The surface this nanobody covers is a stretch of beta strands bearing acidic and hydrophobic side chains, together with the face of an adjoining helix and loop residues near the N-terminus. It belongs to an IS200/IS605 family transposase from the Terrabacteria group. Nothing here is measured: every structure and outcome is a computed prediction.

Target sequence: MRMMKNSHQVYELGYHIIFCTKYRHKVLDGDVAVACRNSIAETCAAYGWGLEEIEVMPDQVHMFVTVSPQTAPAEIARTVKSISAVRIFTQFPKLKGRKFWGSGLWSPSTYFGSVGHISEETVRRYIQTQKERT

Starting nanobody: QVQLVESGGGLVQAGGSLRLSCAASGSISNLKQIGWYRQAPGKQREVVATSVGADTTGYADSVKGRFTISRDNDKNTVDLQMNNLKPEDTADYYCRATLKLSDGSYEIYWGQGTQVTVSS

The predicted pose of the binder on its target:
């Protein structure tokens, strides 16, 4: 990853942030995926975080965010996961009752990549540690 | 390699409207995000509205419902329609774009800005 510079010598840090649905339920499709993307984009805008790329797959979210050095990536993840879960369960209440009874939308863990590109192998191992429930 | 040129700023009365335009030129084939940011005097620069990928937009809470970002891929422009303007919207407004390079890294470009002043 190239160091991000502008004409005023202000530096931003880039983070890959990846997280999965609880139990890896494949629920992020159609209108749910749209609600997820929009919630995350609006949250990032509201908090001043530069959402540069987002991909929503059926059981996971991949995002790349740029922020000032003072912002911890764990704060970004915690915030976007919390807000998106509330909005999604509000807009799709049957989802909570059927798939996420007694739990949140997201697995509690999050993958963070701090610089450059993401290792597909490392991400695959993170995803595999997110256990499914039968 | 990417040039961003803003236009449309000016002085407007509270309750009024302005339309900002950002023209992007150069090597823009891998543009991942483009959007509008603003900085009021003595304040930190903040996100106003972003367009990410083909169909995802984000708005700061303070402008949601009043501002609309739109993108014209044929003209390579991104516009910000600002309605019901308030004195608190007074700021320098900047266009910003992010490109993903062939090595997977990201490069950020800023325009020079356009001033918006909203009088009460």
């Amino acid at each position: 990853m190239r160091m991000m510079k502008n004409s005023h010598q202000v530096y931003e840090l880039g983070y890959h942030i990846i997280f999965c649905t609880k139990y890896r339920h494949k629920v992020l499709d159609g209108d749910v995926a749209v609600a997820c993307r929009n919630s995350i984009a609006e949250t990032c805008a509201a908090y001043g975080w530069g959402l540069e790329e987002i991909e929503v797959m059926p059981d996971q979210v991949h995002m790349f965010v740029t922020v000032s050095p003072q912002t911890a990536p764990a704060e970004i993840a915690r915030t976007v996961k919390s807000i998106s879960a509330v909005r999604i369960f509000t807009q799709f209440p049957k989802l909570k009752g059927r798939k996420f009874w007694g739990s949140g939308l997201w697995s509690p863990s999050t993958y963070f990549g701090s610089v450059g590109h993401i290792s597909e192998e490392t991400v695959r191992r993170y995803i595999q540690t997110q256990k499914e429930r039968t | 390699q990417v040039q961003l040129v803003e236009s449309g700023g000016g002085l407007v009365q509270a309750g009024g409207s302005l339309r900002l335009s950002c023209a992007a030129s150069g090597s823009i084939s891998n543009l991942k995000q483009i959007g509008w940011y603003r900085q009021a005097p003595g304040k930190q620069r903040e996100v106003v509205a972003t367009s990410v990928g083909a169909d995802t937009t984000g708005y700061a809470d303070s402008v949601k419902g009043r501002f609309t970002i739109s993108r014209d891929n044929d003209k390579n422009t991104v516009d910000l329609q600002m309605n019901n303007l308030k004195p608190e919207d007074t700021a320098d407004y900047y266009c910003r774009a992010t490109l993903k390079l062939s090595d997977g890294s990201y490069e950020i470009y800023w325009g020079q800005g356009t001033q918006v002043t909203v009088s009460s």

Numbering runs sequentially along each chain, without an antibody scheme. At the start, the binder's Lys32 and Lys100 form salt bridges with target Glu53, to which its Tyr106 also hydrogen-bonds. The binder's Gln33, Arg96 and Thr98 gather around target Glu52, while CDR2 reaches Leu51 on the same strand and Arg37 on the helix. Each round edits the parent sequence, meaning the best design so far, and is judged against it.

What does T56V/T57V/Y59L/T98V do? It ranks far worse, and the parent sequence stays. In the parent, binder Thr56 rests against target Arg37, Thr57 and Tyr59 skim the helix, and Thr98 hydrogen-bonds to target Glu52. Every edit removes a hydroxyl, and the variant cannot be placed reliably on the target. Depriving Glu52 of a polar partner is a plausible cost, but no single edit can be blamed.

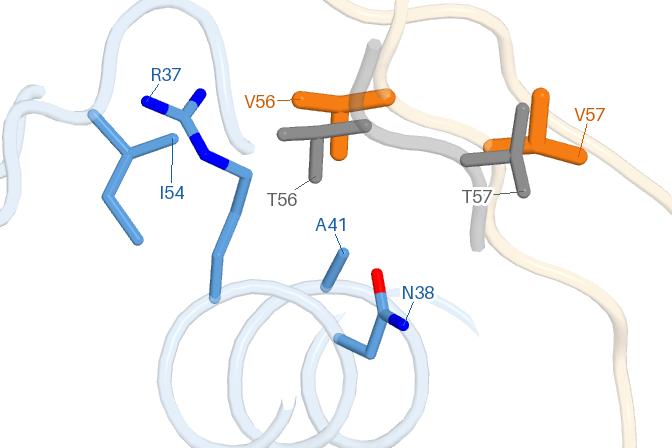
T56V and T57V near target Arg37, Asn38, Ala41 and Ile54, with old side chains in gray, new ones in orange and target residues in blue. In every panel, a dashed line is a polar contact in that particular model; some don't hold up in repeat predictions, and the text doesn't count them.

How does V52E/D103S fare? The pair is predicted to be strongly deleterious and is dropped. Binder Val52 lies against target Leu51 and Glu53, whereas Asp103 in CDR3 only grazes target His117. No dependable binding arrangement emerges after the edits. The likelier culprit is V52E, which would bring a negative charge up against a leucine and another carboxylate.

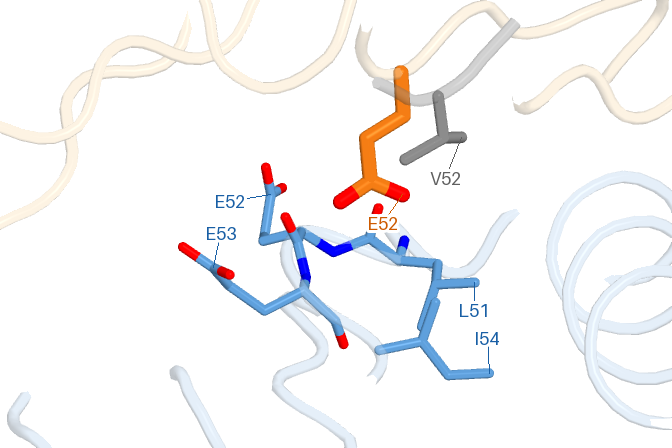
V52E beside target Leu51, Glu52, Glu53 and Ile54.

What follows from G104E, in CDR3? It is predicted to be neutral, so the glycine stays. Binder Gly104 has no lasting contact with the target, and the glutamate merely brushes target Gly116. It probably remains in solvent, where its charge matters little.

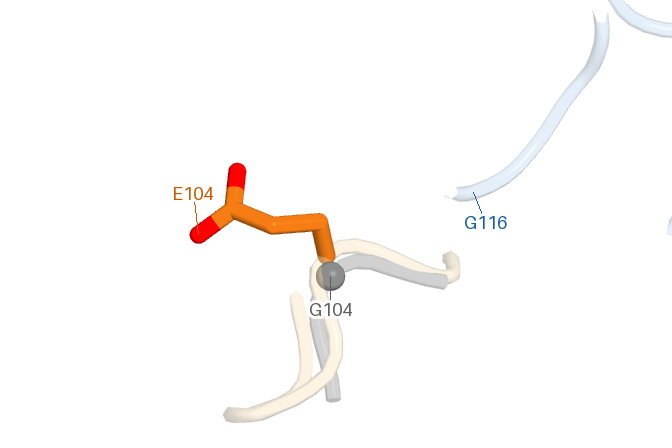
G104E with target Gly116.

And V52Y, in CDR2? This design is predicted to bind far more tightly and becomes the parent sequence. Where valine touched target Leu51 and Glu53, the tyrosine lies against Ala41, Leu51, Glu52 and Ile54 and hydrogen-bonds to the Leu51 backbone. Elsewhere, binder Thr56 gains a hydrogen bond to target Arg37, and binder Arg96 loses one to target Thr66. The ring appears to span the hydrophobic surface between helix and strand, which valine is too short to cover, with the backbone bond helping to fix it there.

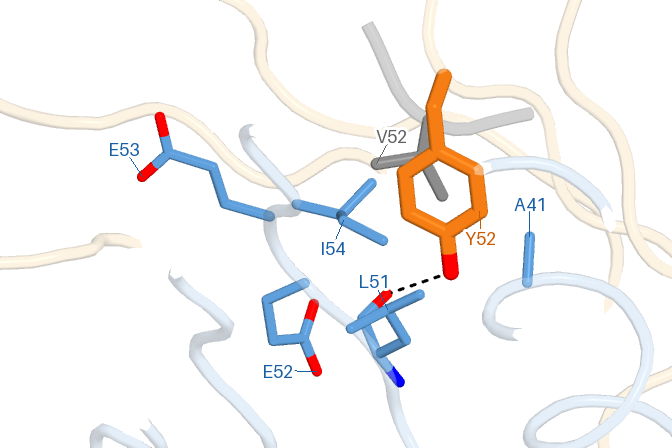
V52Y among target Ala41, Leu51, Glu52, Glu53 and Ile54.

What is the effect of N30S/A54G/K100R/I108F? The set ranks better, and all four edits are carried forward. On the binder, position 30 stays out of contact, Gly54 comes just within reach of target Arg37, and Arg100 keeps the lysine's salt bridge to target Glu53. Phe108 settles against target Met4 and Glu52, which isoleucine only grazed.

Binder Thr56 also gains a hydrogen bond to target Asn38, and the backbone of binder Tyr59 bonds to that of target Ala46, while Tyr52 loses contact with target Glu52. Either a more flexible CDR2 or fuller packing in CDR3 could account for the gain, and this round cannot separate them.

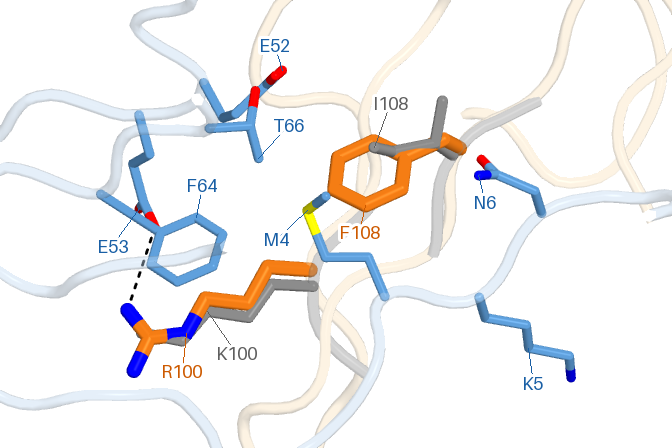
I108F and K100R with target residues including Met4, Glu52, Glu53, Phe64 and Thr66.

Where does T57Y leave the design? Predicted affinity is about the same, and the edit is not kept. Threonine and tyrosine alike make only glancing contact with target Ala41 and Glu42, so the larger ring seems to find nothing to fill. Binder Gln33 loses its hydrogen bond to the backbone of target Leu51, at no evident cost.

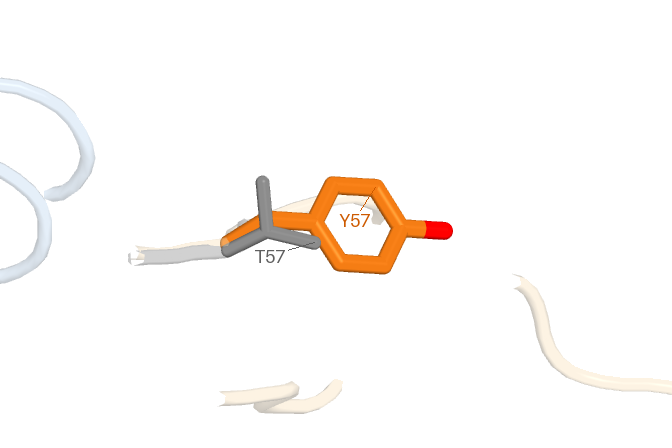
T57Y, with no target residue near enough to be drawn.

What happens with Y52R? It is predicted to be very harmful, so Tyr52 remains. The tyrosine's packing against target Ala41 and Leu51, and its backbone hydrogen bond, give way to a complex that cannot be modelled with confidence. Although target glutamates are close by, this site seems to want an uncharged side chain that packs well, a reading that also fits valine and glutamate.

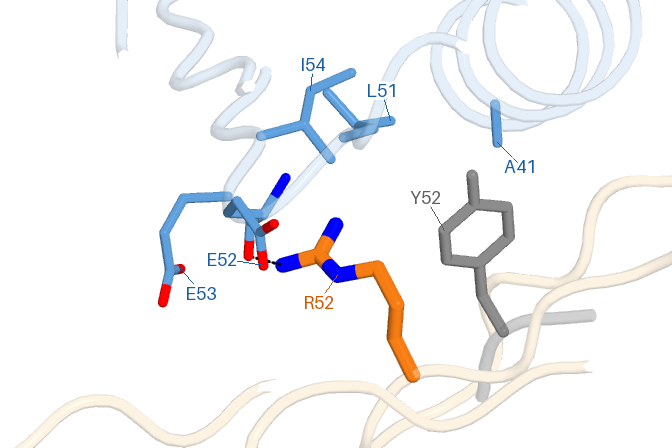
Y52R next to target Ala41, Leu51, Glu52, Glu53 and Ile54.

How does G104F compare with the parent sequence? It ranks about level and is set aside. Unlike glycine, the phenylalanine reaches target His16, Ile118, Ser119, Glu120 and Val123. However, the binder shifts, and its Phe108 comes away from target Met4. The new packing may simply be offset by the shift, so touching more of the target need not improve a design.

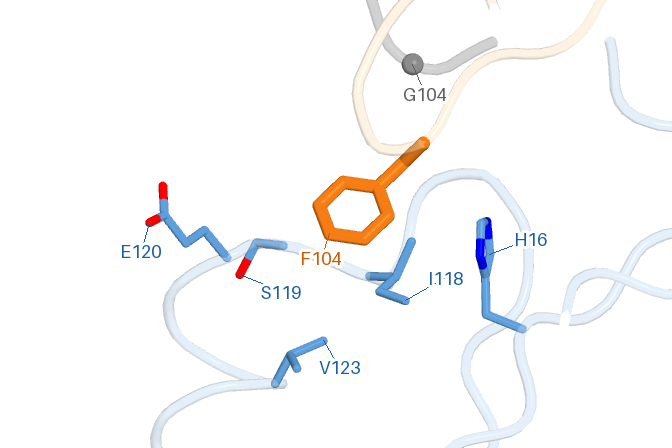
G104F with target His16, Ile118, Ser119, Glu120 and Val123.

What about F108Q, near the end of CDR3? Predicted affinity is much lower, and Phe108 is retained. The ring rested on target Met4 and Glu52, whereas glutamine scarcely reaches target Lys5. The binder moves, and although Tyr52 regains contact with target Glu52, the CDR2 hydrogen bonds to target Asn38 and Ala46 disappear. Nonpolar packing at binder position 108 thus appears to help seat the whole nanobody.

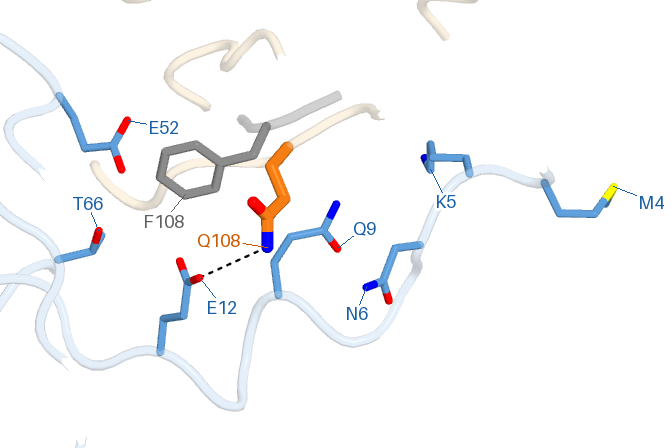
F108Q near target residues including Met4, Lys5, Glu52 and Thr66.

What comes of Q33M/L99R? The pair is predicted to be beneficial and joins the parent sequence. In CDR1, Met33 still lies against target Glu52 but lacks the glutamine's hydrogen bond to the target Leu51 backbone. Binder position 99 has no persistent target contact as either leucine or arginine. The contacts do not explain this gain, and neither edit can be credited alone.

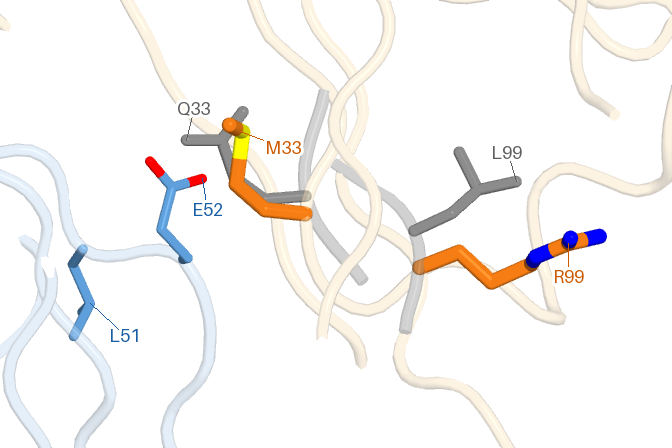
Q33M and L99R with target Leu51 and Glu52.

What if R100K/F108I restores two starting residues? The change is predicted to be harmless but no help, so the parent sequence stands. Binder Lys100 keeps the salt bridge to target Glu53 and also packs against it. Ile108 holds on to target Glu52 while giving up the ring's contacts with Met1, Met4 and Thr66, and binder Arg96 recovers its hydrogen bond to Thr66. Both pairings of a cation and a hydrophobe seem to serve. This hints that N30S or A54G mattered in the earlier gain, though the background has since changed.

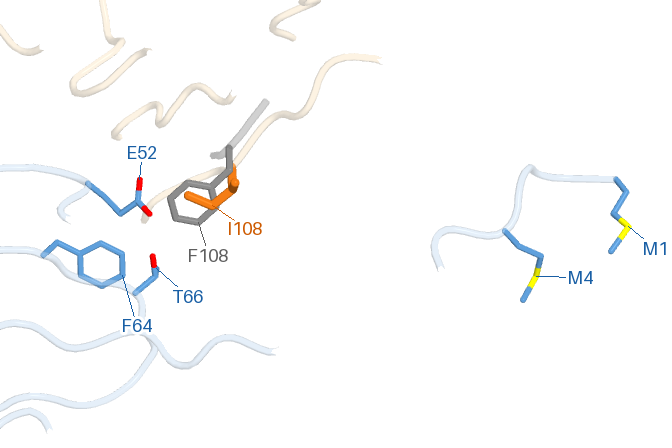
F108I beside target Met1, Met4, Glu52, Phe64 and Thr66.

How does the design respond to T98R/F108L? It is predicted to bind much more weakly, and both edits are discarded. In the parent, binder Thr98 sits against target Glu52 and hydrogen-bonds to it, while Phe108 covers target Met1, Met4, Glu52 and Thr66. The variant has no reliable placement. Because isoleucine is tolerated at 108, suspicion falls on arginine crowding the threonine's site despite its complementary charge, though neither edit is tested alone.

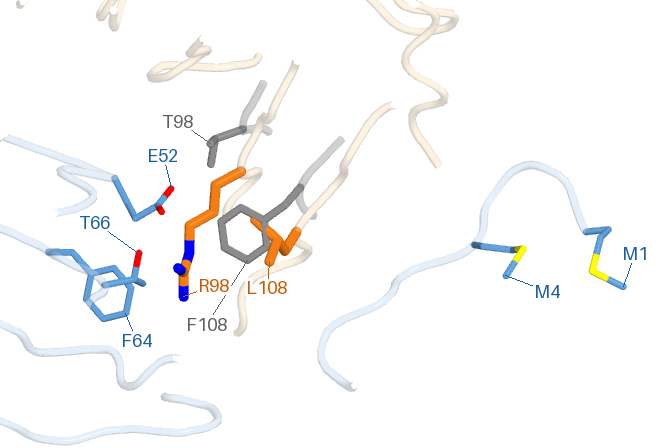
F108L and T98R near target Met1, Met4, Glu52, Phe64 and Thr66.

What does Y52V/T57I/D103S/F108I bring? This combination ranks far worse and is not adopted. Binder Val52 returns to target Leu51 and Glu53, without the tyrosine's backbone bond or its reach to Ala41 and Ile54. Ile57 only skims the helix, and Ser103 stays clear of the target. As the binder shifts, Ile108 meets target Met4, Asn6 and Glu12 and makes a backbone hydrogen bond with Ser7.

Other new contacts, including a salt bridge from binder Lys64 to target Glu42, come with the loss of the Thr56 bond to target Asn38 and of binder Asp61's contact with target Ala46. Given the effect of V52Y alone, its reversal is probably the main cost.

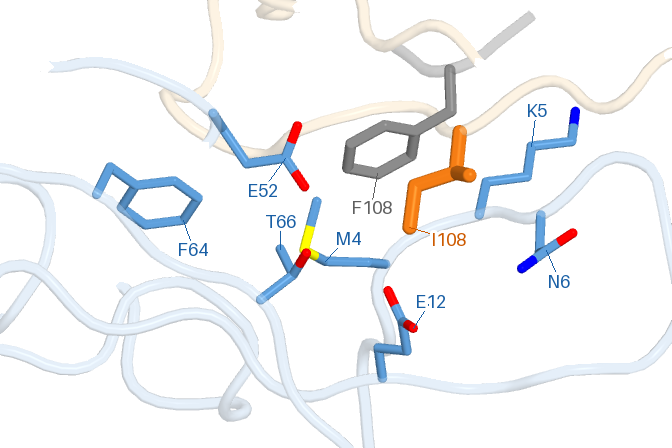
F108I among target residues including Met4, Asn6, Glu12 and Glu52.

What is the result of G53M/T98P/R100N/F108Y? The edits are predicted to be severely deleterious, leaving the parent sequence unchanged. No trustworthy complex is available, so only the old contacts offer clues. Proline cannot donate Thr98's hydrogen bond to target Glu52, and asparagine cannot replace Arg100's salt bridge to target Glu53. Methionine adds bulk near target Arg37, and tyrosine brings a hydroxyl to the patch around target Met4. Any of these could contribute.

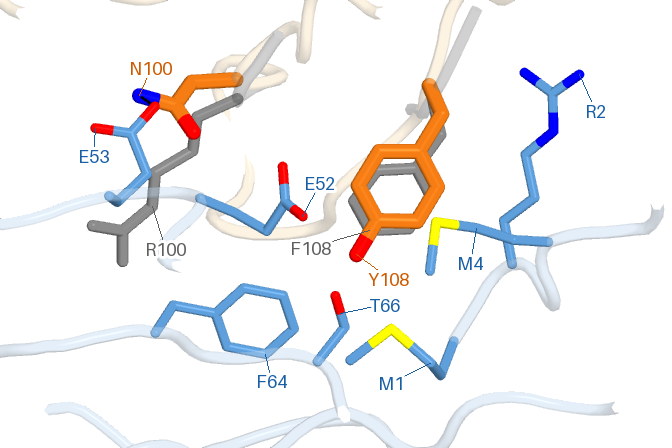
F108Y and R100N with target residues including Met1, Met4, Glu52 and Glu53.

Where does Y52S/G53Q/Y106F/F108M land? Its predicted affinity is far lower, and it is rejected. The model finds no convincing fit for it. Serine is too small to cover target Ala41, Leu51 and Ile54 as Tyr52 does, which is a likely cause. Binder Tyr106, lying against target His16, Glu53 and Phe64, also loses the hydroxyl suited to bonding Glu53, while position 53 grows and position 108 loses its ring. Their shares are unknown.

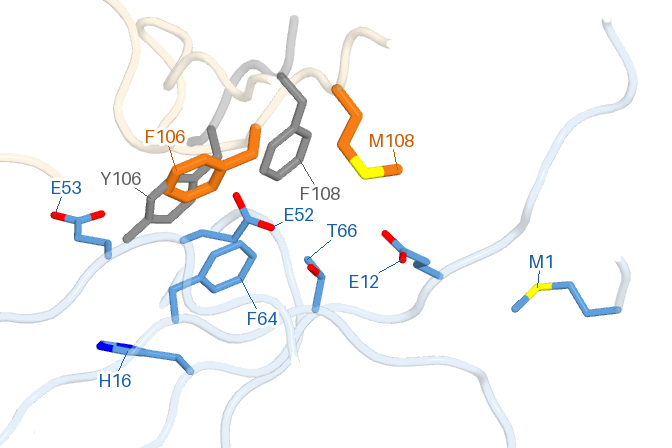
F108M and Y106F near target residues including His16, Glu52, Glu53 and Phe64.

How does T50L/G54S/Y106F/F108Y turn out? It ranks much worse, and the parent sequence is kept. In CDR2, position 50 trades a faint contact with target Ala45 for one with Leu51, and Ser54 loses the glycine's light touch on target Arg37. Phe106 still meets target Glu53 and Phe64 but loses His16 and the hydrogen bond to Glu53. Tyr108 keeps target Glu52 and Thr66 but leaves Met1 and Met4.

Binder Lys64 gains a salt bridge to target Glu42, yet Tyr52 parts from target Ile54 and Thr56 loses its bond to target Asn38. The interface appears to loosen at several sites at once, with no one edit isolated as the cause.

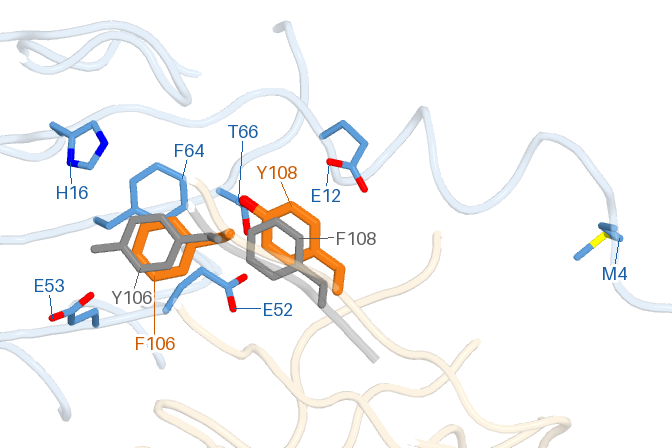
F108Y and Y106F beside target residues including Met4, His16, Glu53 and Thr66.

The best design overall carries N30S/Q33M/V52Y/A54G/L99R/K100R/I108F. It ranks far better than the starting nanobody, and its interface is predicted with confidence.

Final sequence: QVQLVESGGGLVQAGGSLRLSCAASGSISSLKMIGWYRQAPGKQREVVATSYGGDTTGYADSVKGRFTISRDNDKNTVDLQMNNLKPEDTADYYCRATRRLSDGSYEFYWGQGTQVTVSS

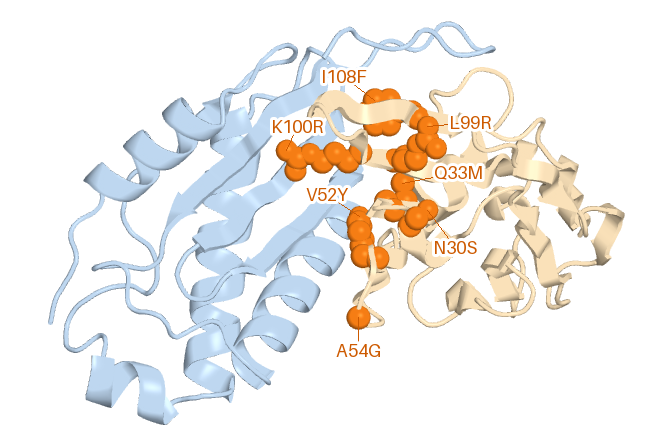
The whole final complex, with the target in pale blue, the binder in pale orange and side chains that differ from the start as orange spheres.

Against this target, the predictions most clearly favor tyrosine at binder position 52, covering target Ala41, Leu51 and Ile54 and bonding to the strand's backbone. They also favor a hydrophobic side chain at binder position 108, near target Met4 and Glu52, where phenylalanine serves and isoleucine is tolerated alongside Lys100. The best-ranked designs surround the target's acidic pair with cations and hydroxyls: binder Arg96 and Thr98 for Glu52, and binder Lys32, Tyr106 and arginine or lysine at 100 for Glu53. Binder Thr56 ties CDR2 to target Arg37 and Asn38 on the helix.

The predictions disfavor a charged or small residue at binder position 52 and glutamine at 108. Replacing Thr98 or Tyr106 also looks risky, although that evidence comes only from combined edits. Larger side chains at the binder's peripheral positions 57 and 104 bring no predicted gain.